Substitutions in an antibody Fv designed against a HicA toxin

The target was a HicA family toxin of a type II toxin-antitoxin system.

Target sequence: MKAKHRKTLQAVFTKPTLPGIIFSDMESLVIAVGGLIRESEGSRVVFELNGKRLYPHRPHPGKEAKRYQVEELRELLTSQGITP

Starting Fv, heavy (H:) and light (L:) chains each numbered sequentially: VH: EVQLVESGGGLVQPGGSLRLSCAASGFTFSSYTMNWVRQAPGKGLEWVGEINNFRSRYTTHYAESVKGRFTISRDDSKNSLYLQMNSLKTEDTAVYYCARNFKKTDGDDDSDDDRGPWGQGTTVTVSS VL: DIVMTQTPLSLSVTPGQPASISCKSSQSLLDSDGSNLLNWVLQKPGQSPQRLIYEASNRFSGVPDRFSGSGSGTDFTLKISRVEAEDVGVYYCMQVPPYRTFGQGTKLEIK

No experiment stands behind these structures or binding outcomes; all are computed predictions.

1. The first mutant carried H:E50W, replacing a CDR-H2 glutamate that formed a salt bridge with target R38. Predicted engagement of the target waned sharply, and the starting design remained the incumbent. The mutant could not be placed reliably on the toxin, so there were no new contacts to read. Tryptophan removed the countercharge to the arginine and added considerable bulk, and either could have been responsible.

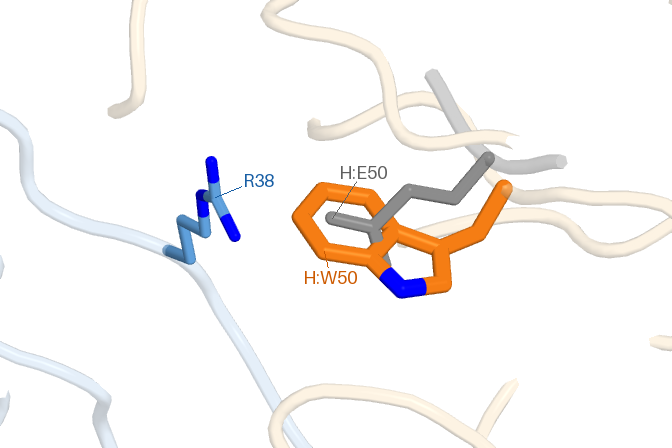
H:E50W beside target R38, with the old side chain in gray, the new one in orange and the target in blue. Here and below, any dashes link polar atoms that lie close in one sampled model; the text goes by what most predictions agree on, which may be fewer bonds.

2. L:R100S shortened a CDR-L3 arginine that was salt-bridged to target E41. It produced essentially unaltered binding in the prediction and was not kept. The serine made no lasting contact with the toxin, but L:N39 picked up a hydrogen bond to target E41, while L:Y99 stopped packing against target R53. The salt bridge therefore looked dispensable, perhaps because a neutral donor could serve the carboxylate instead.

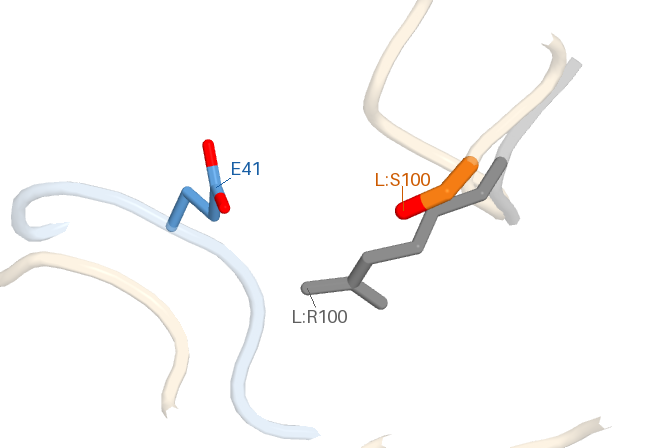
L:R100S shown with target E41.

3. H:S56I, L:S32V and L:D33T came together. H:S56 had hydrogen-bonded to the backbone of target I37; in CDR-L1, L:S32 had hydrogen-bonded to target E72, and L:D33 had paired with target R44 while lying against Y68. This mutant was predicted to bind far more loosely than the incumbent and was dropped. No trustworthy arrangement of the complex emerged. Trading polar partners for beta-branched side chains in two loops may have disrupted both, though no single substitution could be blamed.

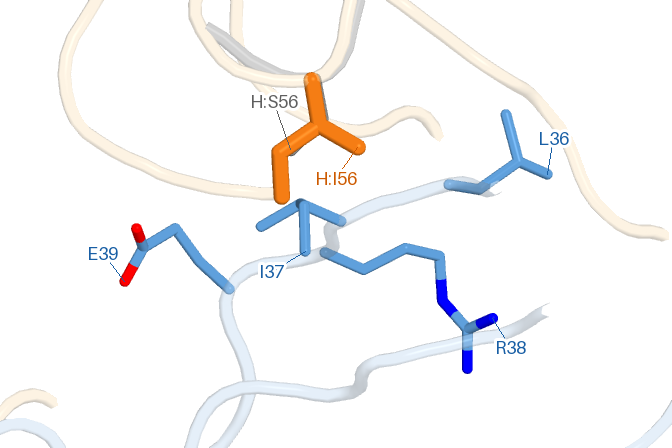
H:S56I laid onto the earlier design's pose, with target L36, I37, R38 and E39.

4. The next mutant combined L:D31Y, L:L37H and L:P98N. In CDR-L1, L:D31 had formed a salt bridge with target R44, and L:L37 had rested on target R44 and Y55. In CDR-L3, L:P98 had packed against target R53 and Y55, its backbone hydrogen-bonded to R38. For predicted binding, the combination was detrimental, and the incumbent stood. L:Y31 spread over target R44, L54, Y55 and P56 and hydrogen-bonded to the Y55 backbone; L:H37 kept the leucine's partners, whereas L:N98 only grazed target R38 and R53. The tyrosine's broader footprint apparently did not make up for the lost charge pair and proline contacts, but the effects could not be separated.

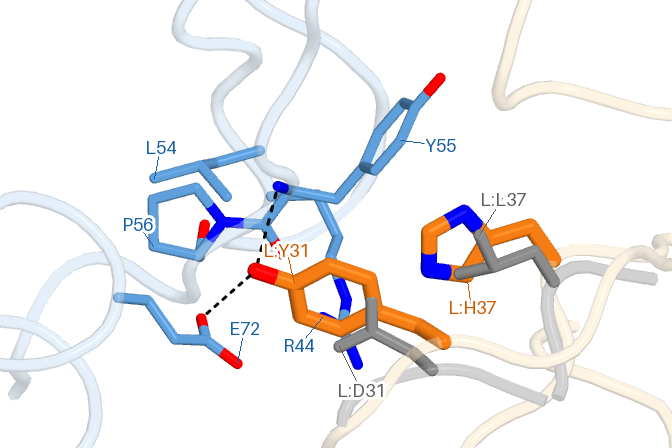
L:D31Y and L:L37H among target R44, L54, Y55, P56 and E72.

5. L:L37W enlarged the CDR-L1 leucine that sat against target R44 and Y55. The calculation marked this as probably a much worse binder, and the leucine stayed. With no dependable model of the bound mutant, the cause was uncertain. Histidine had preserved the packing at this position, which suggested that there was room for a medium side chain but not for an indole.

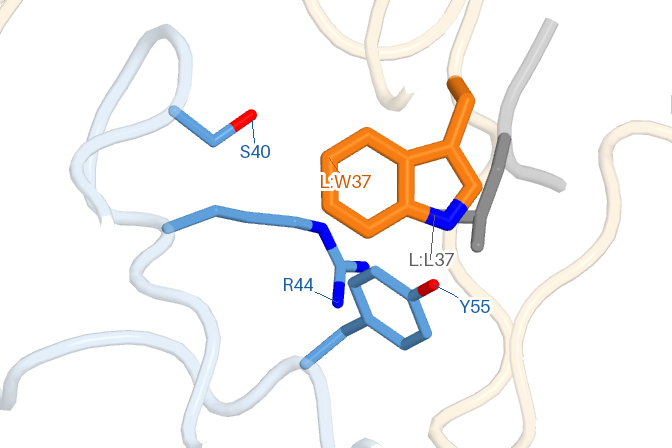
L:L37W with target S40, R44 and Y55.

6. L:D31S, on its own, removed a CDR-L1 carboxylate paired with target R44. Modelled engagement of the toxin waned, so the substitution was not carried forward. The serine scarcely reached the arginine. L:S35 gained a hydrogen bond to it and H:T59 settled against target L36, but L:P97 lost its packing with target R44, and L:Y99 lost both its packing with target R38 and its hydrogen bond to R53. Neutral hydrogen bonding seemed a poor replacement for the charge, consistent with the earlier mutant containing L:D31Y.

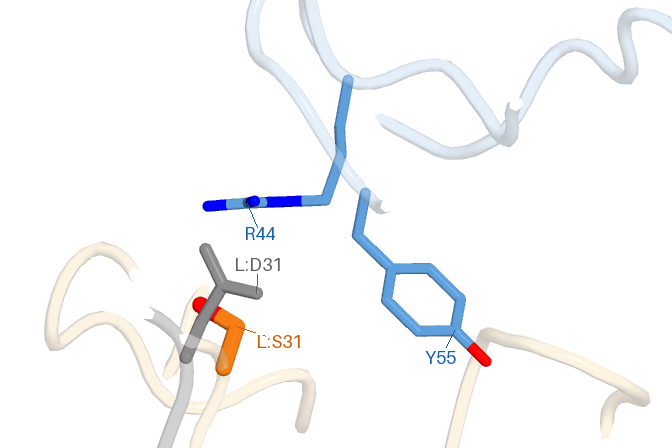
L:D31S next to target R44 and Y55.

7. L:R100W put an indole in place of the CDR-L3 arginine that bridged to target E41. What it produced was tighter predicted binding, and this mutant became the incumbent. The tryptophan made only glancing contact with target E41; L:N39 again gained a hydrogen bond to that glutamate, and L:Y99 again lost its packing against target R53. Since the neutral serine mutant had shown the same shifts, the contacts did not explain the gain. The large ring may have helped support the loop.

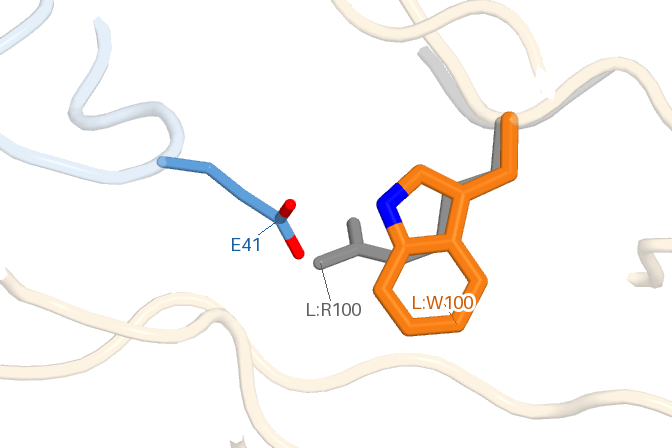
L:R100W shown with target E41.

8. H:R57Y changed a CDR-H2 arginine that had no persistent contact with the toxin. The prediction put the mutant about level with the incumbent, which was retained. The tyrosine brushed target I31, and H:T105 came to rest on target H60. The position was probably too peripheral for this exchange of a charge for a ring to matter.

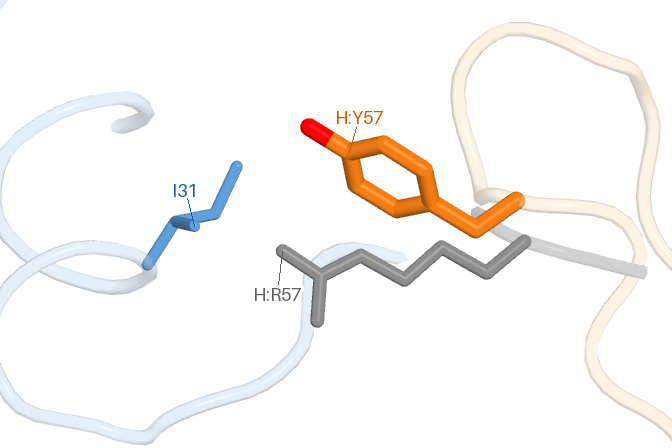
H:R57Y near target I31.

9. H:T105L and H:G107T, at CDR-H3 positions that only skimmed target H60, were combined with L:N39R, at the CDR-L1 asparagine now hydrogen-bonded to target E41. For computed binding, the set was strongly detrimental, and it was discarded. H:L105 packed against target H60, H:T107 found no stable partner, and L:R39 formed a salt bridge with target E41. Meanwhile, framework residue L:R51 lost its own bridge to that glutamate, and H:N101 lost a hydrogen bond to the backbone of target S40. The new arginine may have displaced established partners, although the CDR-H3 substitutions, including the loss of a flexible glycine, could also have contributed.

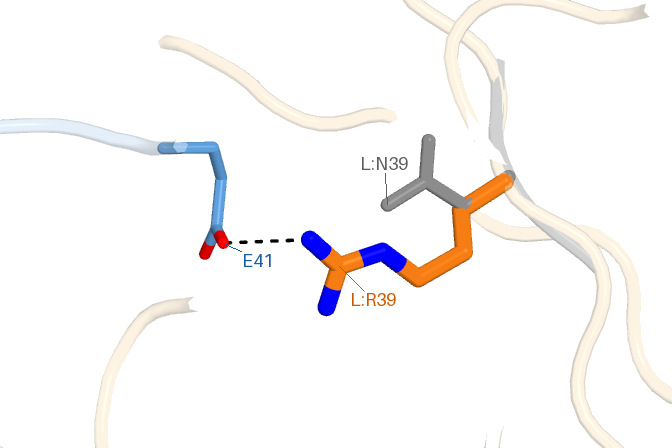
L:N39R beside target E41.

10. H:F102W enlarged the CDR-H3 aromatic that lay over target E41 and G42 and shared a main-chain hydrogen bond with the glycine. This was predicted to be a better binder, and it became the incumbent, with L:R100W still in place. The tryptophan kept the same contacts, so no new partner accounted for the improvement. A plausible reading was that the wider ring covered more of the backbone left exposed at target G42.

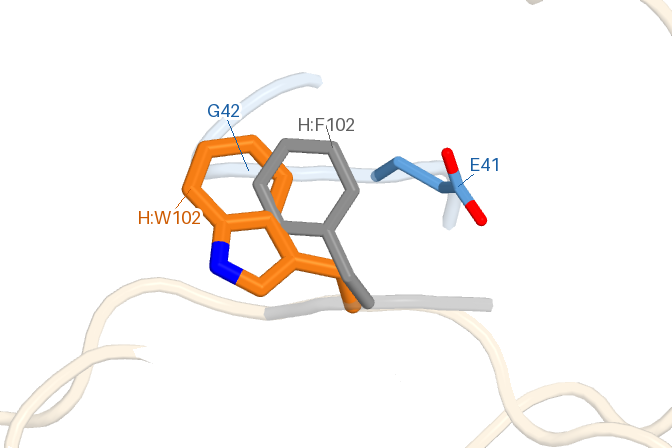
H:F102W with target E41 and G42.

11. H:D106I, L:D33E and L:P97S were introduced together. H:D106 in CDR-H3 had been in marginal contact with target H60. L:D33 had bridged to target R44, hydrogen-bonded to H57 and leaned on Y68, while L:P97 in CDR-L3 had packed against target R44 and Y55. Predicted engagement fell steeply, leaving the incumbent unchanged. Neither H:I106 nor L:S97 held a consistent contact. L:E33 reached target P56, H57, Y68 and Q69, but it gave up the salt bridge and sat near the like charge of target E72. The longer acid may have overshot the arginine just as the proline's packing was removed, though neither effect was isolated.

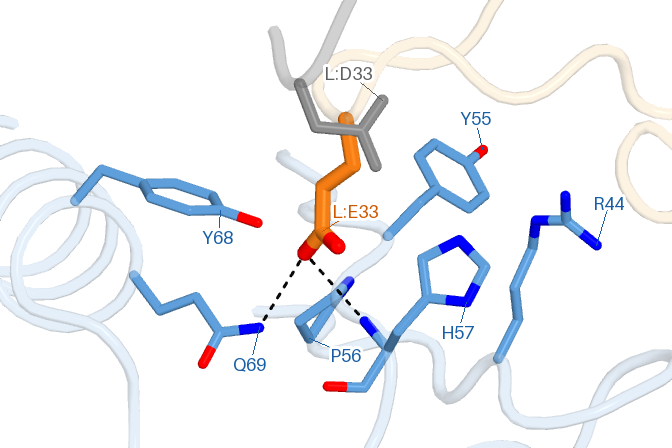
L:D33E among target R44, Y55, P56, H57, Y68 and Q69.

12. This mutant carried H:N53K, H:K103Q and L:V96S. H:N53 in CDR-H2 had grazed target E39, H:K103 in CDR-H3 had formed a salt bridge with it, and L:V96 in CDR-L3 had packed against target E41. For predicted binding, the combination was beneficial, and all three substitutions entered the incumbent. H:K53 still hardly met target E39, H:Q103 brushed target G42, and L:S96 hydrogen-bonded to target E41. In CDR-H2, H:N52 gained packing against target E39 and H:F54 against target E27 and I31, while H:S56 lost its bond to the target I37 backbone. A hydroxyl probably suited the carboxylate better than valine had, but the gain could equally have come from the new CDR-H2 packing.

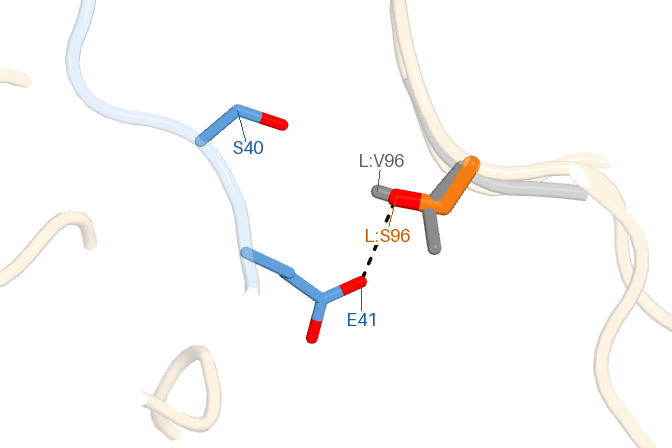
L:V96S beside target S40 and E41.

13. L:D31S was tried again in this newer background, where the aspartate still paired with target R44. The mutant was expected to bind more loosely than the incumbent and was set aside. The serine made only faint contact with target R44 and Y55, and nothing else was gained or lost. Seeing the same penalty without the earlier rearrangements strengthened the inference that the salt bridge itself mattered.

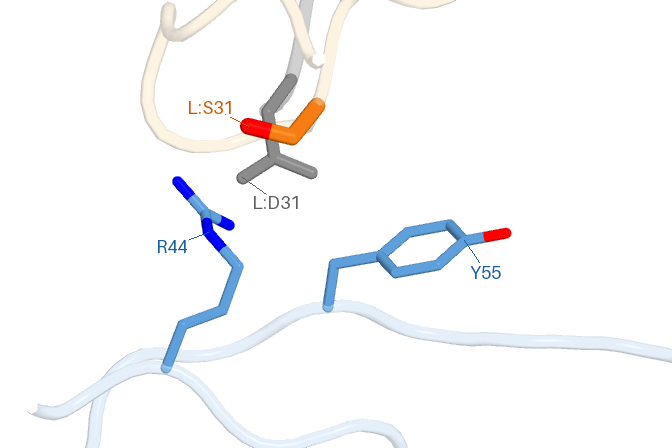
L:D31S shown with target R44 and Y55.

14. H:Q103Y, L:S96R and L:P98L altered both CDR3 loops. H:Q103 had lightly touched target G42, L:S96 had hydrogen-bonded to target E41, and L:P98 had met target R53 and Y55 while its backbone bonded to R38. The prediction indicated a far worse binder, and none of the substitutions was kept. No convincing bound geometry was found. Arginine may have crowded the surroundings of target E41, or losing the proline may have reshaped CDR-L3, but the tyrosine could not be excluded as a cause.

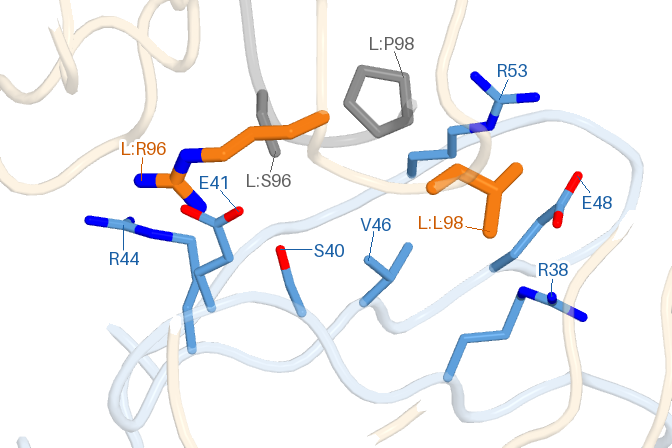
L:P98L and L:S96R with target R38, S40, E41, R44, V46, E48 and R53.

15. L:E55H replaced the CDR-L2 glutamate that formed a salt bridge with target R44. Computed engagement of the toxin weakened greatly, and the glutamate was retained. The histidine hardly contacted the arginine. Although H:W102 gained a hydrogen bond to target E41 and L:D31 gained packing against target Y55, target R38 lost its salt bridge to H:E50 and its hydrogen bond to the L:P98 backbone. The acid thus seemed to help position the whole Fv as well as complementing a local charge.

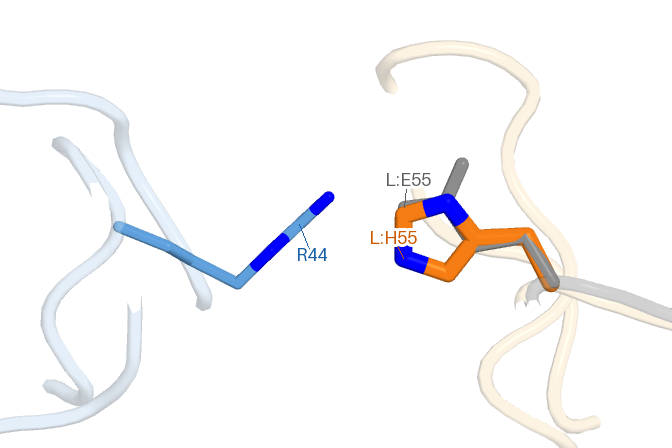
L:E55H and target R44, with the old binder laid onto the new pose.

16. H:F54M exchanged a CDR-H2 phenylalanine that rested on target E27 and I31 in a helix and on I37 and E39 in a strand. It produced weaker predicted binding, and the incumbent stood. The methionine kept no regular contact with the toxin, and H:R55 lost a hydrogen bond to target S28, although H:K53 now packed against target E39. A rigid, flat ring presumably spanned helix and strand better than a flexible thioether could.

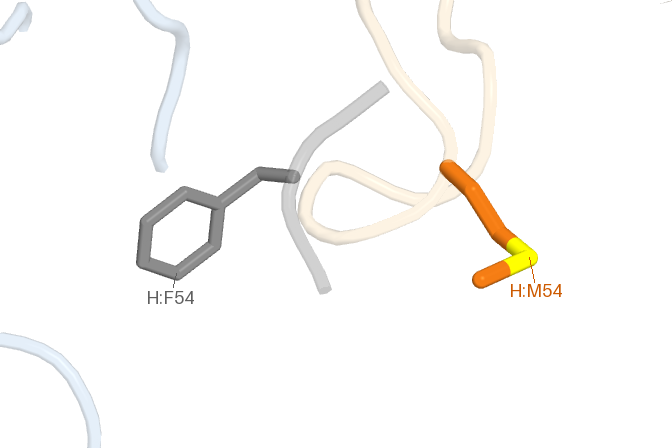
H:F54M with the old binder laid onto the new pose and no target residue near enough to draw.

The best design overall was mutant 12, which carried H:N53K, H:F102W, H:K103Q, L:V96S and L:R100W. It was predicted to bind far better than the starting Fv, and its interface was modelled with confidence.

Final Fv: VH: EVQLVESGGGLVQPGGSLRLSCAASGFTFSSYTMNWVRQAPGKGLEWVGEINKFRSRYTTHYAESVKGRFTISRDDSKNSLYLQMNSLKTEDTAVYYCARNWQKTDGDDDSDDDRGPWGQGTTVTVSS VL: DIVMTQTPLSLSVTPGQPASISCKSSQSLLDSDGSNLLNWVLQKPGQSPQRLIYEASNRFSGVPDRFSGSGSGTDFTLKISRVEAEDVGVYYCMQSPPYWTFGQGTKLEIK

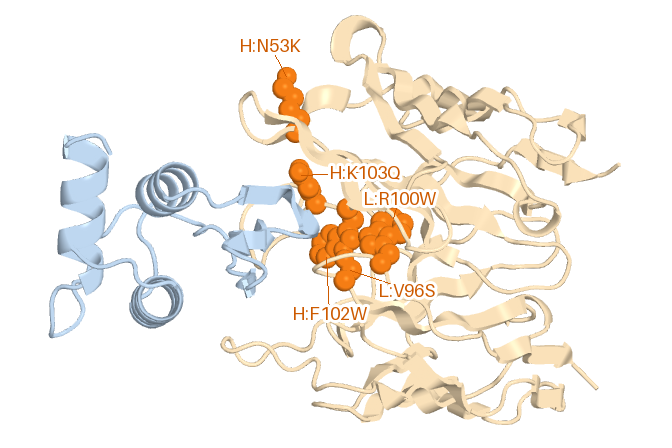
The whole final complex, with the target in pale blue, the binder in pale orange and the side chains that differ from the start as orange spheres.

Taken together, the predictions favored acidic partners for the toxin's arginines: H:E50 for target R38, and L:D31, L:D33 and L:E55 around target R44. Single substitutions supported each of these except L:D33, which was only changed alongside others. Around target E41 and G42, they favored tryptophans at H:102 and L:100, with L:R51 supplying the countercharge and a small hydrogen-bonding serine at L:96, the last supported only as part of a combination. The preferred packing came from an aromatic ring at H:54, a medium hydrophobe at L:37 and, on less direct evidence, the prolines at L:97 and L:98 against target Y55.

The changes to avoid, by these predictions, were removing those acids, forcing tryptophan into H:50 or L:37, and giving up the ring at H:54. Combinations that lengthened L:D33, replaced either proline or added an arginine near target E41 were also disfavored, even when they made new contacts.